# Shaping a two-helix binder against a carrier domain

A leucine on the face of a helix sits at the heart of this site, with other hydrophobic residues beside it, a serine at one end and a rim of acidic side chains. The site belongs to a carrier domain-containing protein from Streptomycetaceae, and the binder was a 74-residue miniprotein that met it with two helices.

Target sequence: MTDSATDLTAPATHPTEGTPDSPGDRSVDPELRDRALDGILLLLPRVLKCELPEVTENSCLFDEVGLTSAATLELILELEDHLDVQIDVEGIDQDDLQSVGTLAGFVAGHVIAED

Starting binder: DDDEKKKAIEKIKFEIWKALLKLVRRIIREARRRARRSSSDSAAREIREVKEQPIEIAAEILEEAEEEIEEMAD

Predicted structure:
Amino acid sequence: MTDSATDLTAPATHPTEGTPDSPGDRSVDPELRDRALDGILLLLPRVLKCELPEVTENSCLFDEVGLTSAATLELILELEDHLDVQIDVEGIDQDDLQSVGTLAGFVAGHVIAED
Amino acid sequence: DDDEKKKAIEKIKFEIWKALLKLVRRIIREARRRARRSSSDSAAREIREVKEQPIEIAAEILEEAEEEIEEMAD
């Protein structure tokens, strides 16, 4: 057991921050990501109050789906209820809201367990 | 200069959006906590309904704030 160097480096807190393509971000629980994706696709027409016939994972939320900032706020809150989780939005960035798929990935990676 | 000004405006709008999201979430959670304590018959209806007004008010605040930020930038 020669693990002292690993403990001293405290690697759990200092990943390369400037690398948005970190493997950990892409290997989020795929089942949870699929649930988040399905939830977003279900909720988008409800939040926008219109049919969205060709929305896919690659659809841009603002440019193609037509979300406003207010609708996006409602979407995230409705998604928390739909999945019955809390989403840690402290680290959310504009890039996380680019498409349906990037939002699903953010959600799956930032779920807070209910106490 | 106009491009950098627009980027700064959009960043301010995003920060306001993020702050409103966090605030509305807290308001809804507090309202639901109170609804669960008050009565069993009305609690389920109240838990379902308590998010509607905070979301509507936040949408109005966000729209107004974004308009004011655009006006200040002009």

All structures and outcomes here are model predictions, so experiments might show something different.

Each trial made replacements in the template, meaning the best design up to that point. Below, every residue numbered 68 or higher belongs to the target, and every lower number to the binder.

## The acidic rim and the neighboring loop

Trial 1 paired R25K in the first helix with A59K in the second, and was predicted to bind more strongly than the starting design. Lys25 kept the arginine's contact with Leu77, its salt bridge to Glu80 and its hydrogen bond to the Ile87 backbone, and also reached Val89. Ala59 had only grazed Ala70, whereas Lys59 lay against it and formed a salt bridge with Glu74. Lysine plausibly suited both places because its hydrocarbon stem can cover nonpolar surface while its tip meets an acid. Both replacements entered the template.

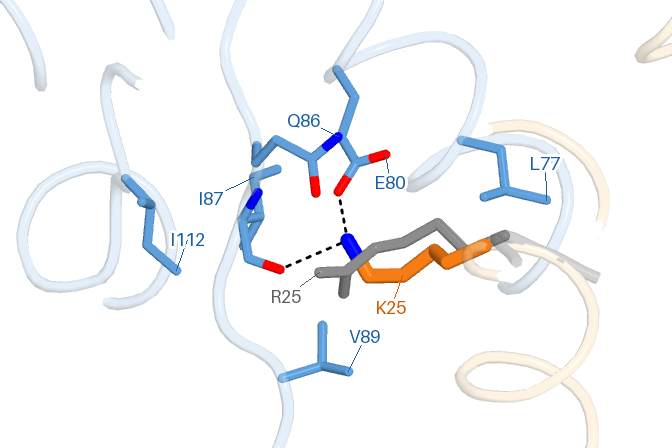
R25K near target Leu77, Glu80, Ile87 and Val89, with the old side chain in gray, the new one in orange and target residues in blue. Only one of the repeated predictions is pictured each time, with dashes for its possible hydrogen bonds; the text counts only contacts that most of the models share.

In trial 2, F14M with K25V was likely, relative to the template, to be very detrimental to binding. Phe14 had covered Ile92, Asp93, Gln94 and Leu97, but methionine missed the two hydrophobic members of that group. Val25 lost the salt bridge and the backbone hydrogen bond. Either loss could have mattered, and the template stood.

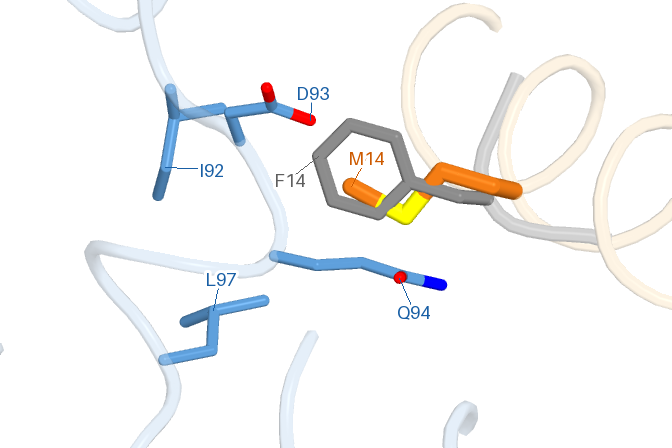
F14M beside target Ile92, Asp93, Gln94 and Leu97.

Trial 3 introduced R29K and R37G, with no appreciable consequence for predicted complex formation. Arg29 only brushed Gln86 in the template, and Lys29 found a salt bridge with Glu114. Position 37 made no lasting contact with either residue. An extra ion pair at the edge seemed to be worth little, and neither replacement was kept.

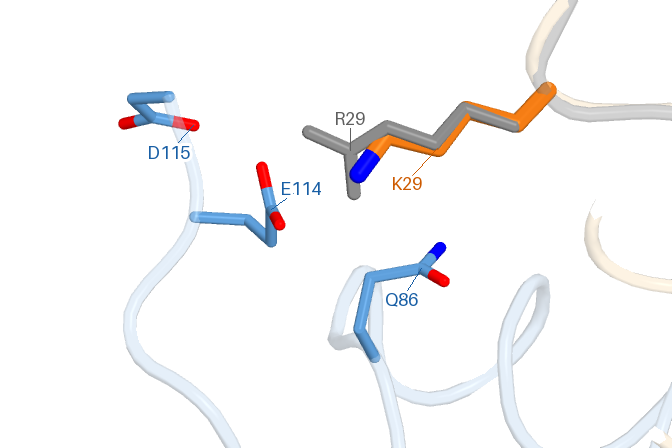
R29K with target Gln86, Glu114 and Asp115.

## The Ser69 end of the site

In the model, trial 4's A44K and E66D appeared to leave the binder worse at binding. Position 44 stayed clear of the target, and Asp66 hydrogen-bonded to Ser69 as the longer glutamate had. Elsewhere, Lys51 lost its salt bridge to Glu78 and Lys22 left Val89. The contacts at the replaced positions did not explain the decline.

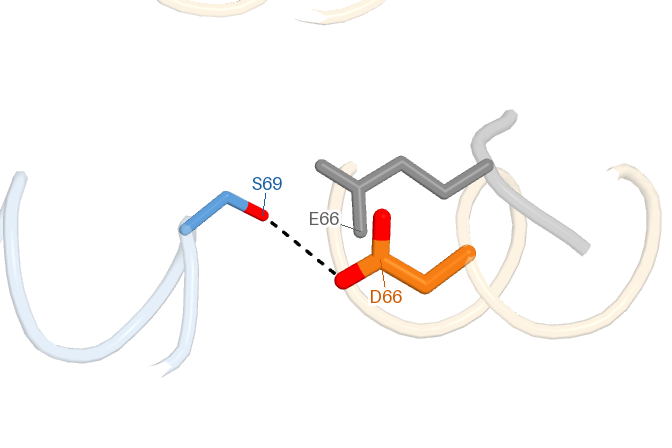
E66D next to target Ser69.

Grafting E10D and E66D onto the template in trial 5 loosened its predicted grip. Residue 10 kept its backbone hydrogen bond to Gln94, and Asp66 again reached Ser69. The Lys51 bridge to Glu78 vanished once more, along with the contact between Ile55 and Glu74. The shorter acid at 66 may have shifted the second helix, though it was never tested alone. This pair, like the previous one, was discarded.

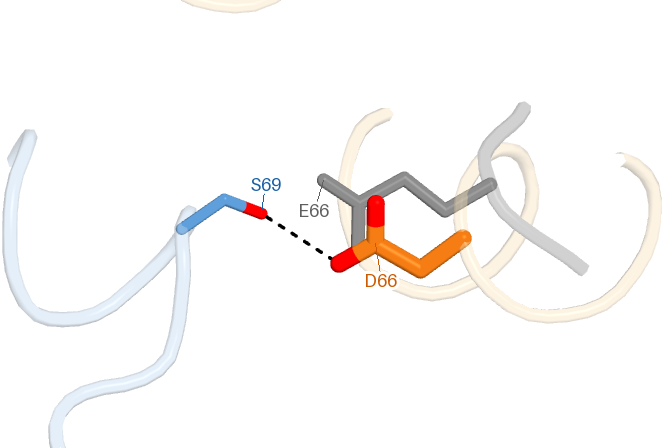
E66D and the target's Ser69.

## The hydrophobic patch and its borders

Trial 6 set L21Y and R32N against the template, and predicted binding was far weaker. Leu21 had nestled among Leu73, Ile76, Leu77 and Val89. Tyrosine gained a hydrogen bond to Glu80 but let go of Leu73, while Asn32 lost the arginine's salt bridge to Asp81. A long ring with a polar tip probably fitted this nonpolar patch poorly, although the lost bridge could share the blame.

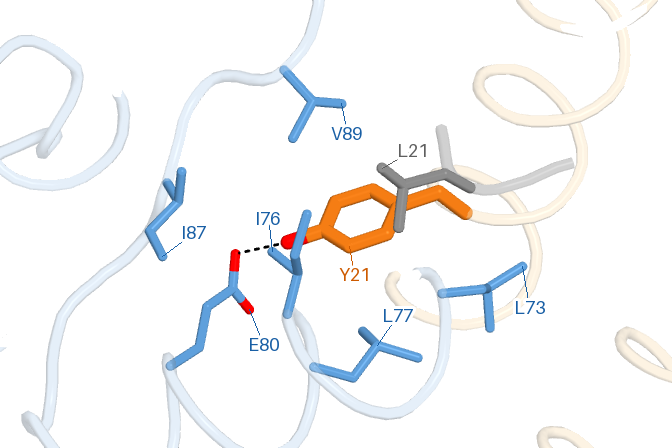
L21Y among target Leu73, Ile76, Leu77, Glu80 and Val89.

Trial 7 combined K18A with E66D and was likely to be highly detrimental to binding. Lys18 had rested on Glu90 and Ile92 and hydrogen-bonded to both their backbones, while alanine made no lasting contact. Asp66 now scarcely reached Ser69. The decline exceeded those of the earlier E66D trials, suggesting that the lysine helped anchor the target's loop.

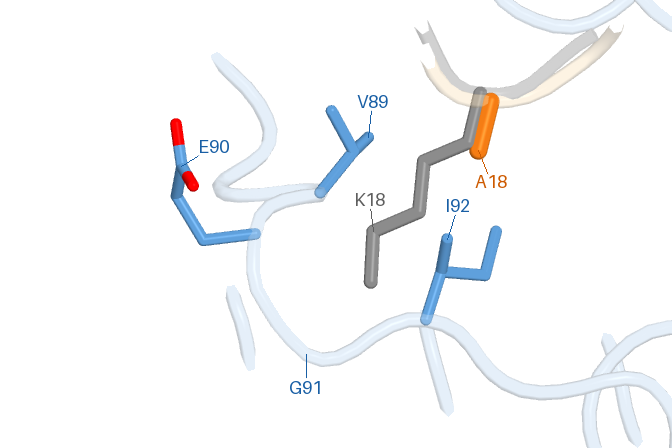
K18A facing the target loop from Val89 to Ile92.

For K59Q and E66Y in trial 8, the computed effect on complex formation was negligible. Gln59 traded the salt bridge for hydrogen bonds to Glu74 and the Ala70 backbone. Tyr66 leaned on Ser69 instead of hydrogen-bonding to it. A long, neutral, polar side chain could apparently stand in for Lys59, but the template remained as trial 1 had left it.

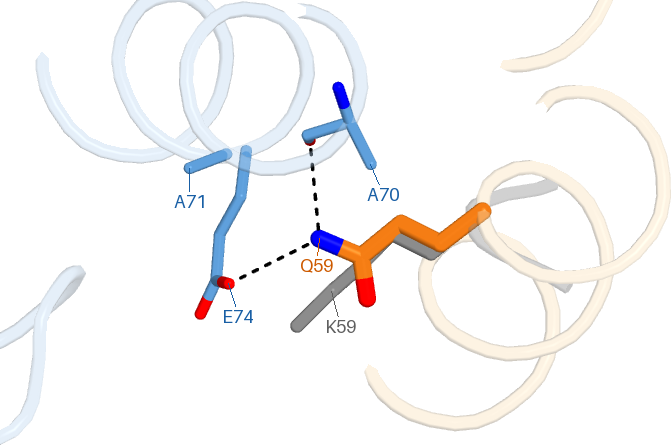
K59Q beside target Ala70, Ala71 and Glu74.

Trial 9 brought W17F and A58Q, which in this model left the binder much worse at binding. Trp17 had spanned Ser69, Thr72, Leu73, Ile76, Ile92 and Leu97, and hydrogen-bonded to the Ser69 backbone. Phenylalanine lost that bond and both isoleucines. Gln58 still touched Leu73, but put a larger, polar group where alanine had fitted, and neighboring Lys59 lost its bridge to Glu74. The two effects could not be separated.

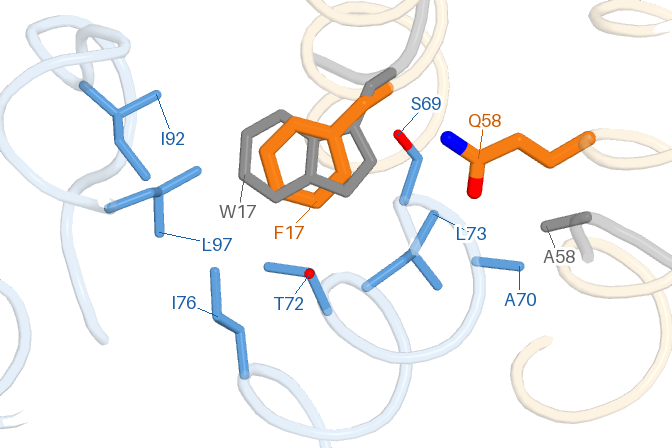
W17F and A58Q with target residues including Ser69, Leu73, Ile76 and Ile92.

Adding L20F and L62E to the template in trial 10 greatly loosened its modelled grip. Phe20 pressed on Leu73, which Leu20 had only skimmed. Glu62 gained a hydrogen bond to the Ser69 backbone but gave up the leucine's contact with Ala70. Meanwhile Leu21, Lys25 and Ile55 all lost Leu77. Extra bulk at 20, or a charge on the nonpolar spot at 62, may have displaced the binder.

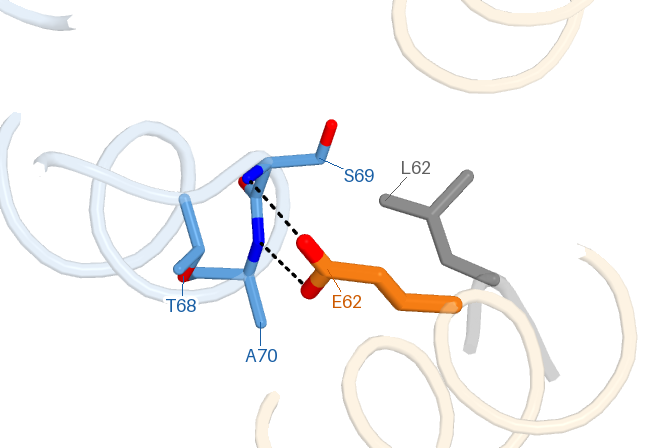
L62E near target Thr68, Ser69 and Ala70, with the old binder laid onto the new pose.

## Around Val89 and Leu77

Trial 11, K22Q with E66I, was predicted to be equivalent to the template. Gln22 stayed on Val89 without the lysine's salt bridge to Glu90, and Ile66 gave up the hydrogen bond to Ser69. Neither polar interaction seemed essential, so the cost seen with Asp66 was unlikely to be simply a matter of losing glutamate. Nothing was carried forward.

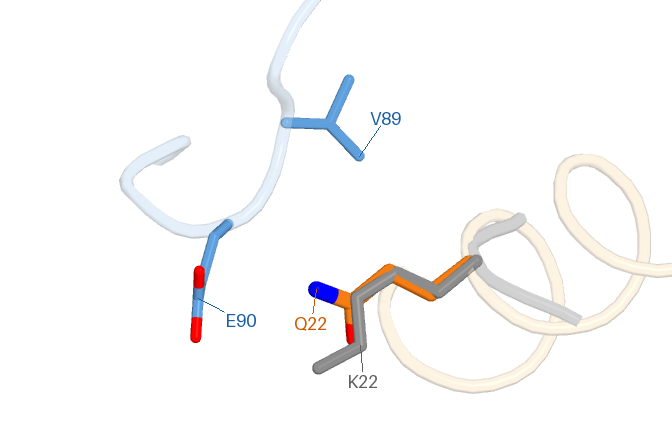
K22Q beside target Val89 and Glu90.

In trial 12, V24I with E63Y was likely detrimental to binding. Ile24 added Leu73 to the valine's contact with Leu77, but Tyr63 lost the glutamate's contact with Ala70. Lys25 also left Leu77, Ile55 left Glu74 and Ala58 left Leu73. The extra methyl group may have crowded its neighbors, or the loss at 63 may have been responsible.

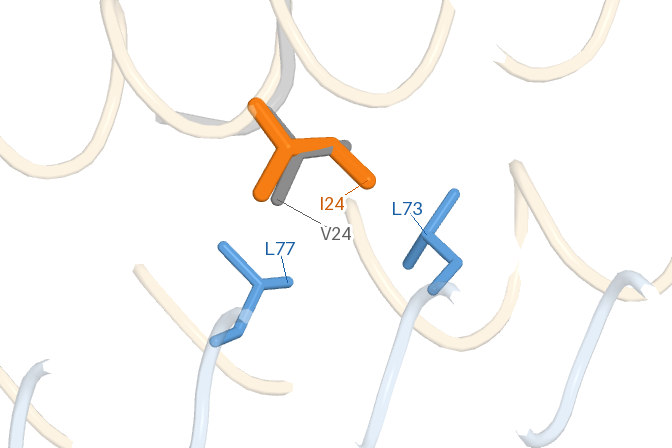
V24I against target Leu73 and Leu77.

Trial 13 made R29Q and I55N, and the predicted consequence for complex formation was a large loss. Gln29, like arginine, hardly met Gln86. Ile55 had rested firmly on Glu74 and Leu77, whereas asparagine only grazed Leu73 and Glu74. Because position 29 had seemed tolerant in trial 3, the loss of hydrophobic cover at 55 was the likelier cause.

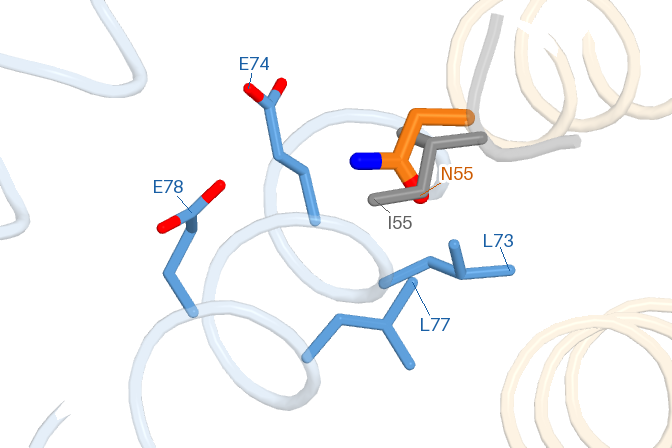
I55N near target Leu73, Glu74, Leu77 and Glu78.

With L21F and V24L in trial 14, the modelled binder appeared worse at binding. Both residues kept their predecessors' partners. However, Trp17 lost Leu97, Lys18 lost its hydrogen bond to Ile92, and Lys22 lost Val89. The larger side chains may have propped the first helix away from the target's loop.

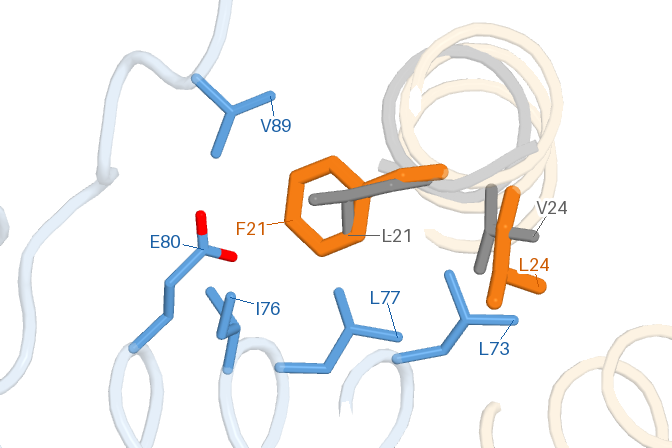
L21F and V24L over target Leu73, Ile76, Leu77, Glu80 and Val89.

## Along the helix bearing Leu73 and its flanks

Grafting W17M and E66N onto the template in trial 15 left its predicted grip about the same. Asn66 preserved the hydrogen bond to Ser69. Met17 held Ser69, Thr72 and Leu73 but lost the tryptophan's other contacts, including its hydrogen bond. Those losses therefore seemed insufficient to explain trial 9, which pointed instead to Gln58 or to phenylalanine's rigid shape. The template kept its tryptophan.

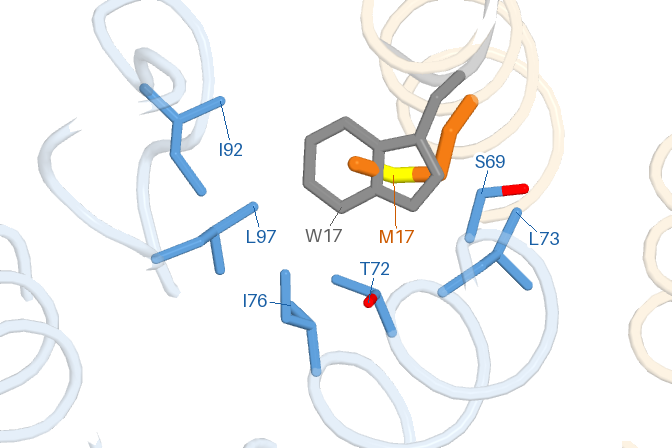
W17M with target Ser69, Thr72, Leu73, Ile76, Ile92 and Leu97.

Trial 16 compared K22I plus L23E with the template, and computed binding was equivalent. Ile22 made only glancing contact with Val89 and Glu90, and position 23 remained outside the interface. As in trial 11, the salt bridge to Glu90 looked dispensable. Neither replacement was adopted.

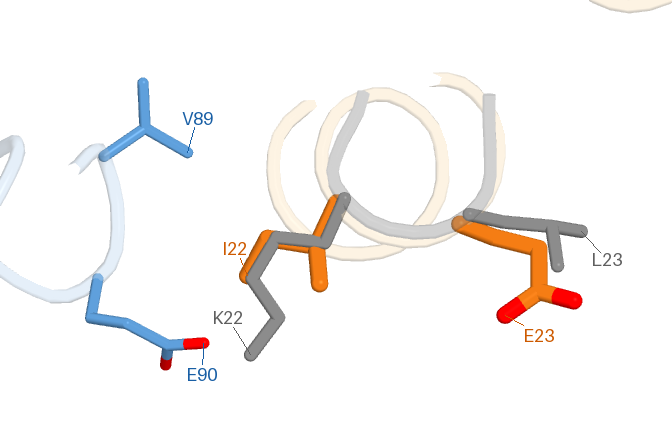
K22I next to target Val89 and Glu90.

The pair in trial 17, L21V and K59F, was likely to be detrimental to binding. Val21 retained Leu73 and Val89 but fell short of Ile76 and Leu77. Phe59 lay on Ala70 and Glu74, without the polar bond that lysine or glutamine had offered. With trials 6 and 14, this suggested that leucine had the size and shape best suited to position 21, though every test included a second replacement.

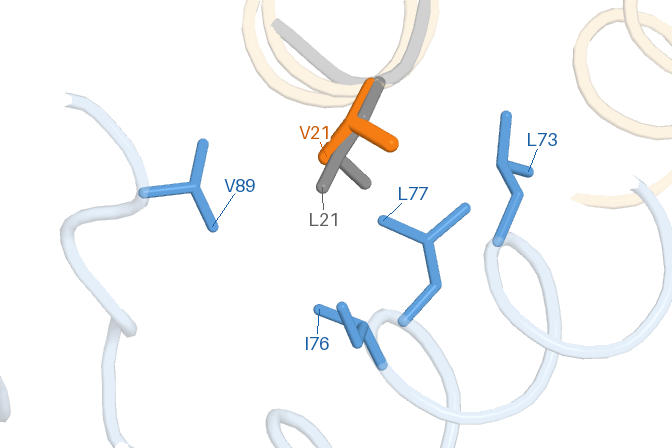
L21V among target Leu73, Ile76, Leu77 and Val89.

For K51R and L62H in trial 18, the predicted result was a large loss in complex formation. Arg51 kept the salt bridge to Glu78 and added a hydrogen bond to the Leu77 backbone, but merely rested against Asp81, which lysine had also bridged. His62 touched Ser69 and Ala70 as leucine had. The contacts explained little, although trial 10 had also fared badly with a polar residue at 62.

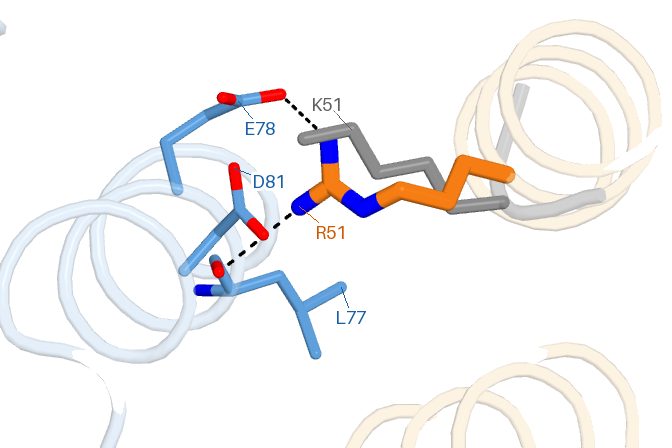
K51R beside target Leu77, Glu78 and Asp81.

In this model, trial 19's L20V and L62I appeared to leave the binder better at binding. Val20, like leucine, only skimmed Leu73. Ile62 kept Ser69 and Ala70 and added Leu73, while Val24 shifted from Leu77 to Leu73 and Lys22 left Val89. Closer nonpolar packing around Leu73 was a plausible reason, though neither replacement was isolated. Both entered the template.

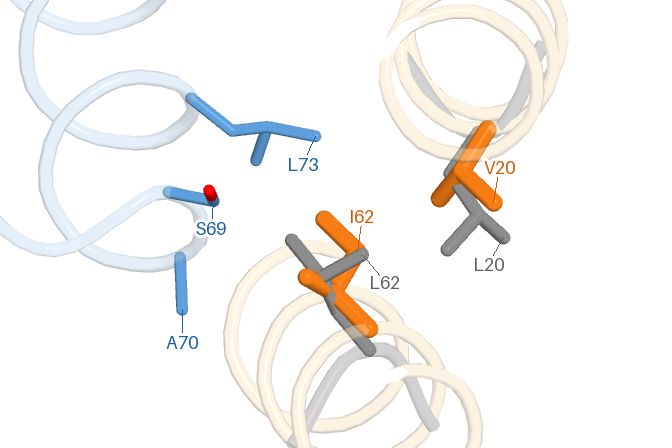
L62I and L20V around target Ser69, Ala70 and Leu73.

## The assembled interface

The best design came from trial 19 and carried L20V, R25K, A59K and L62I. It was predicted to bind far better than the starting design, with a confidently modelled interface.

Final binder: DDDEKKKAIEKIKFEIWKAVLKLVKRIIREARRRARRSSSDSAAREIREVKEQPIEIAKEIIEEAEEEIEEMAD

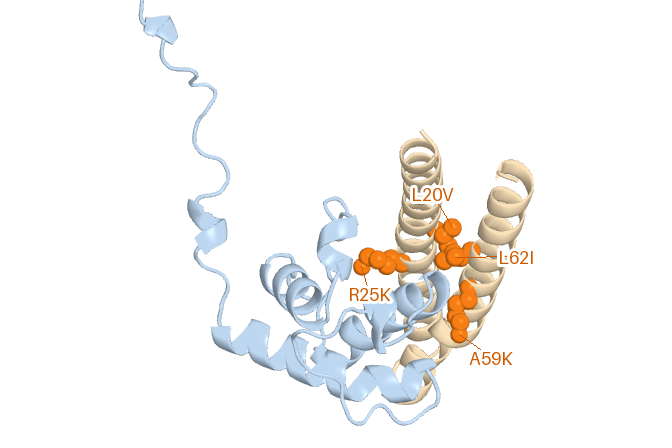
The whole final complex, with the target pale blue, the binder pale orange and side chains that differ from the start as orange spheres.

Because replacements came in pairs, the preferences of single positions are inferences. The predictions favored a closely fitted nonpolar core over the target's Leu73, Ile76, Leu77 and Val89: leucine at binder position 21, isoleucine at 55 and 62, and small residues at 20, 24 and 58. Phe14 covered Ile92 and Leu97, and position 17 accepted tryptophan or methionine.

Around that core, the predictions favored long side chains with polar tips: Lys18 on the loop backbone, Lys25 at Glu80, Arg32 and Lys51 toward Asp81 and Glu78, and lysine or glutamine at 59 for Glu74. Positions 22, 23, 29 and 37 were tolerant, as was 66 apart from aspartate. The predictions went against added bulk in the core, polar residues at 55, 58 or 62, and shortening Lys18 or Lys25.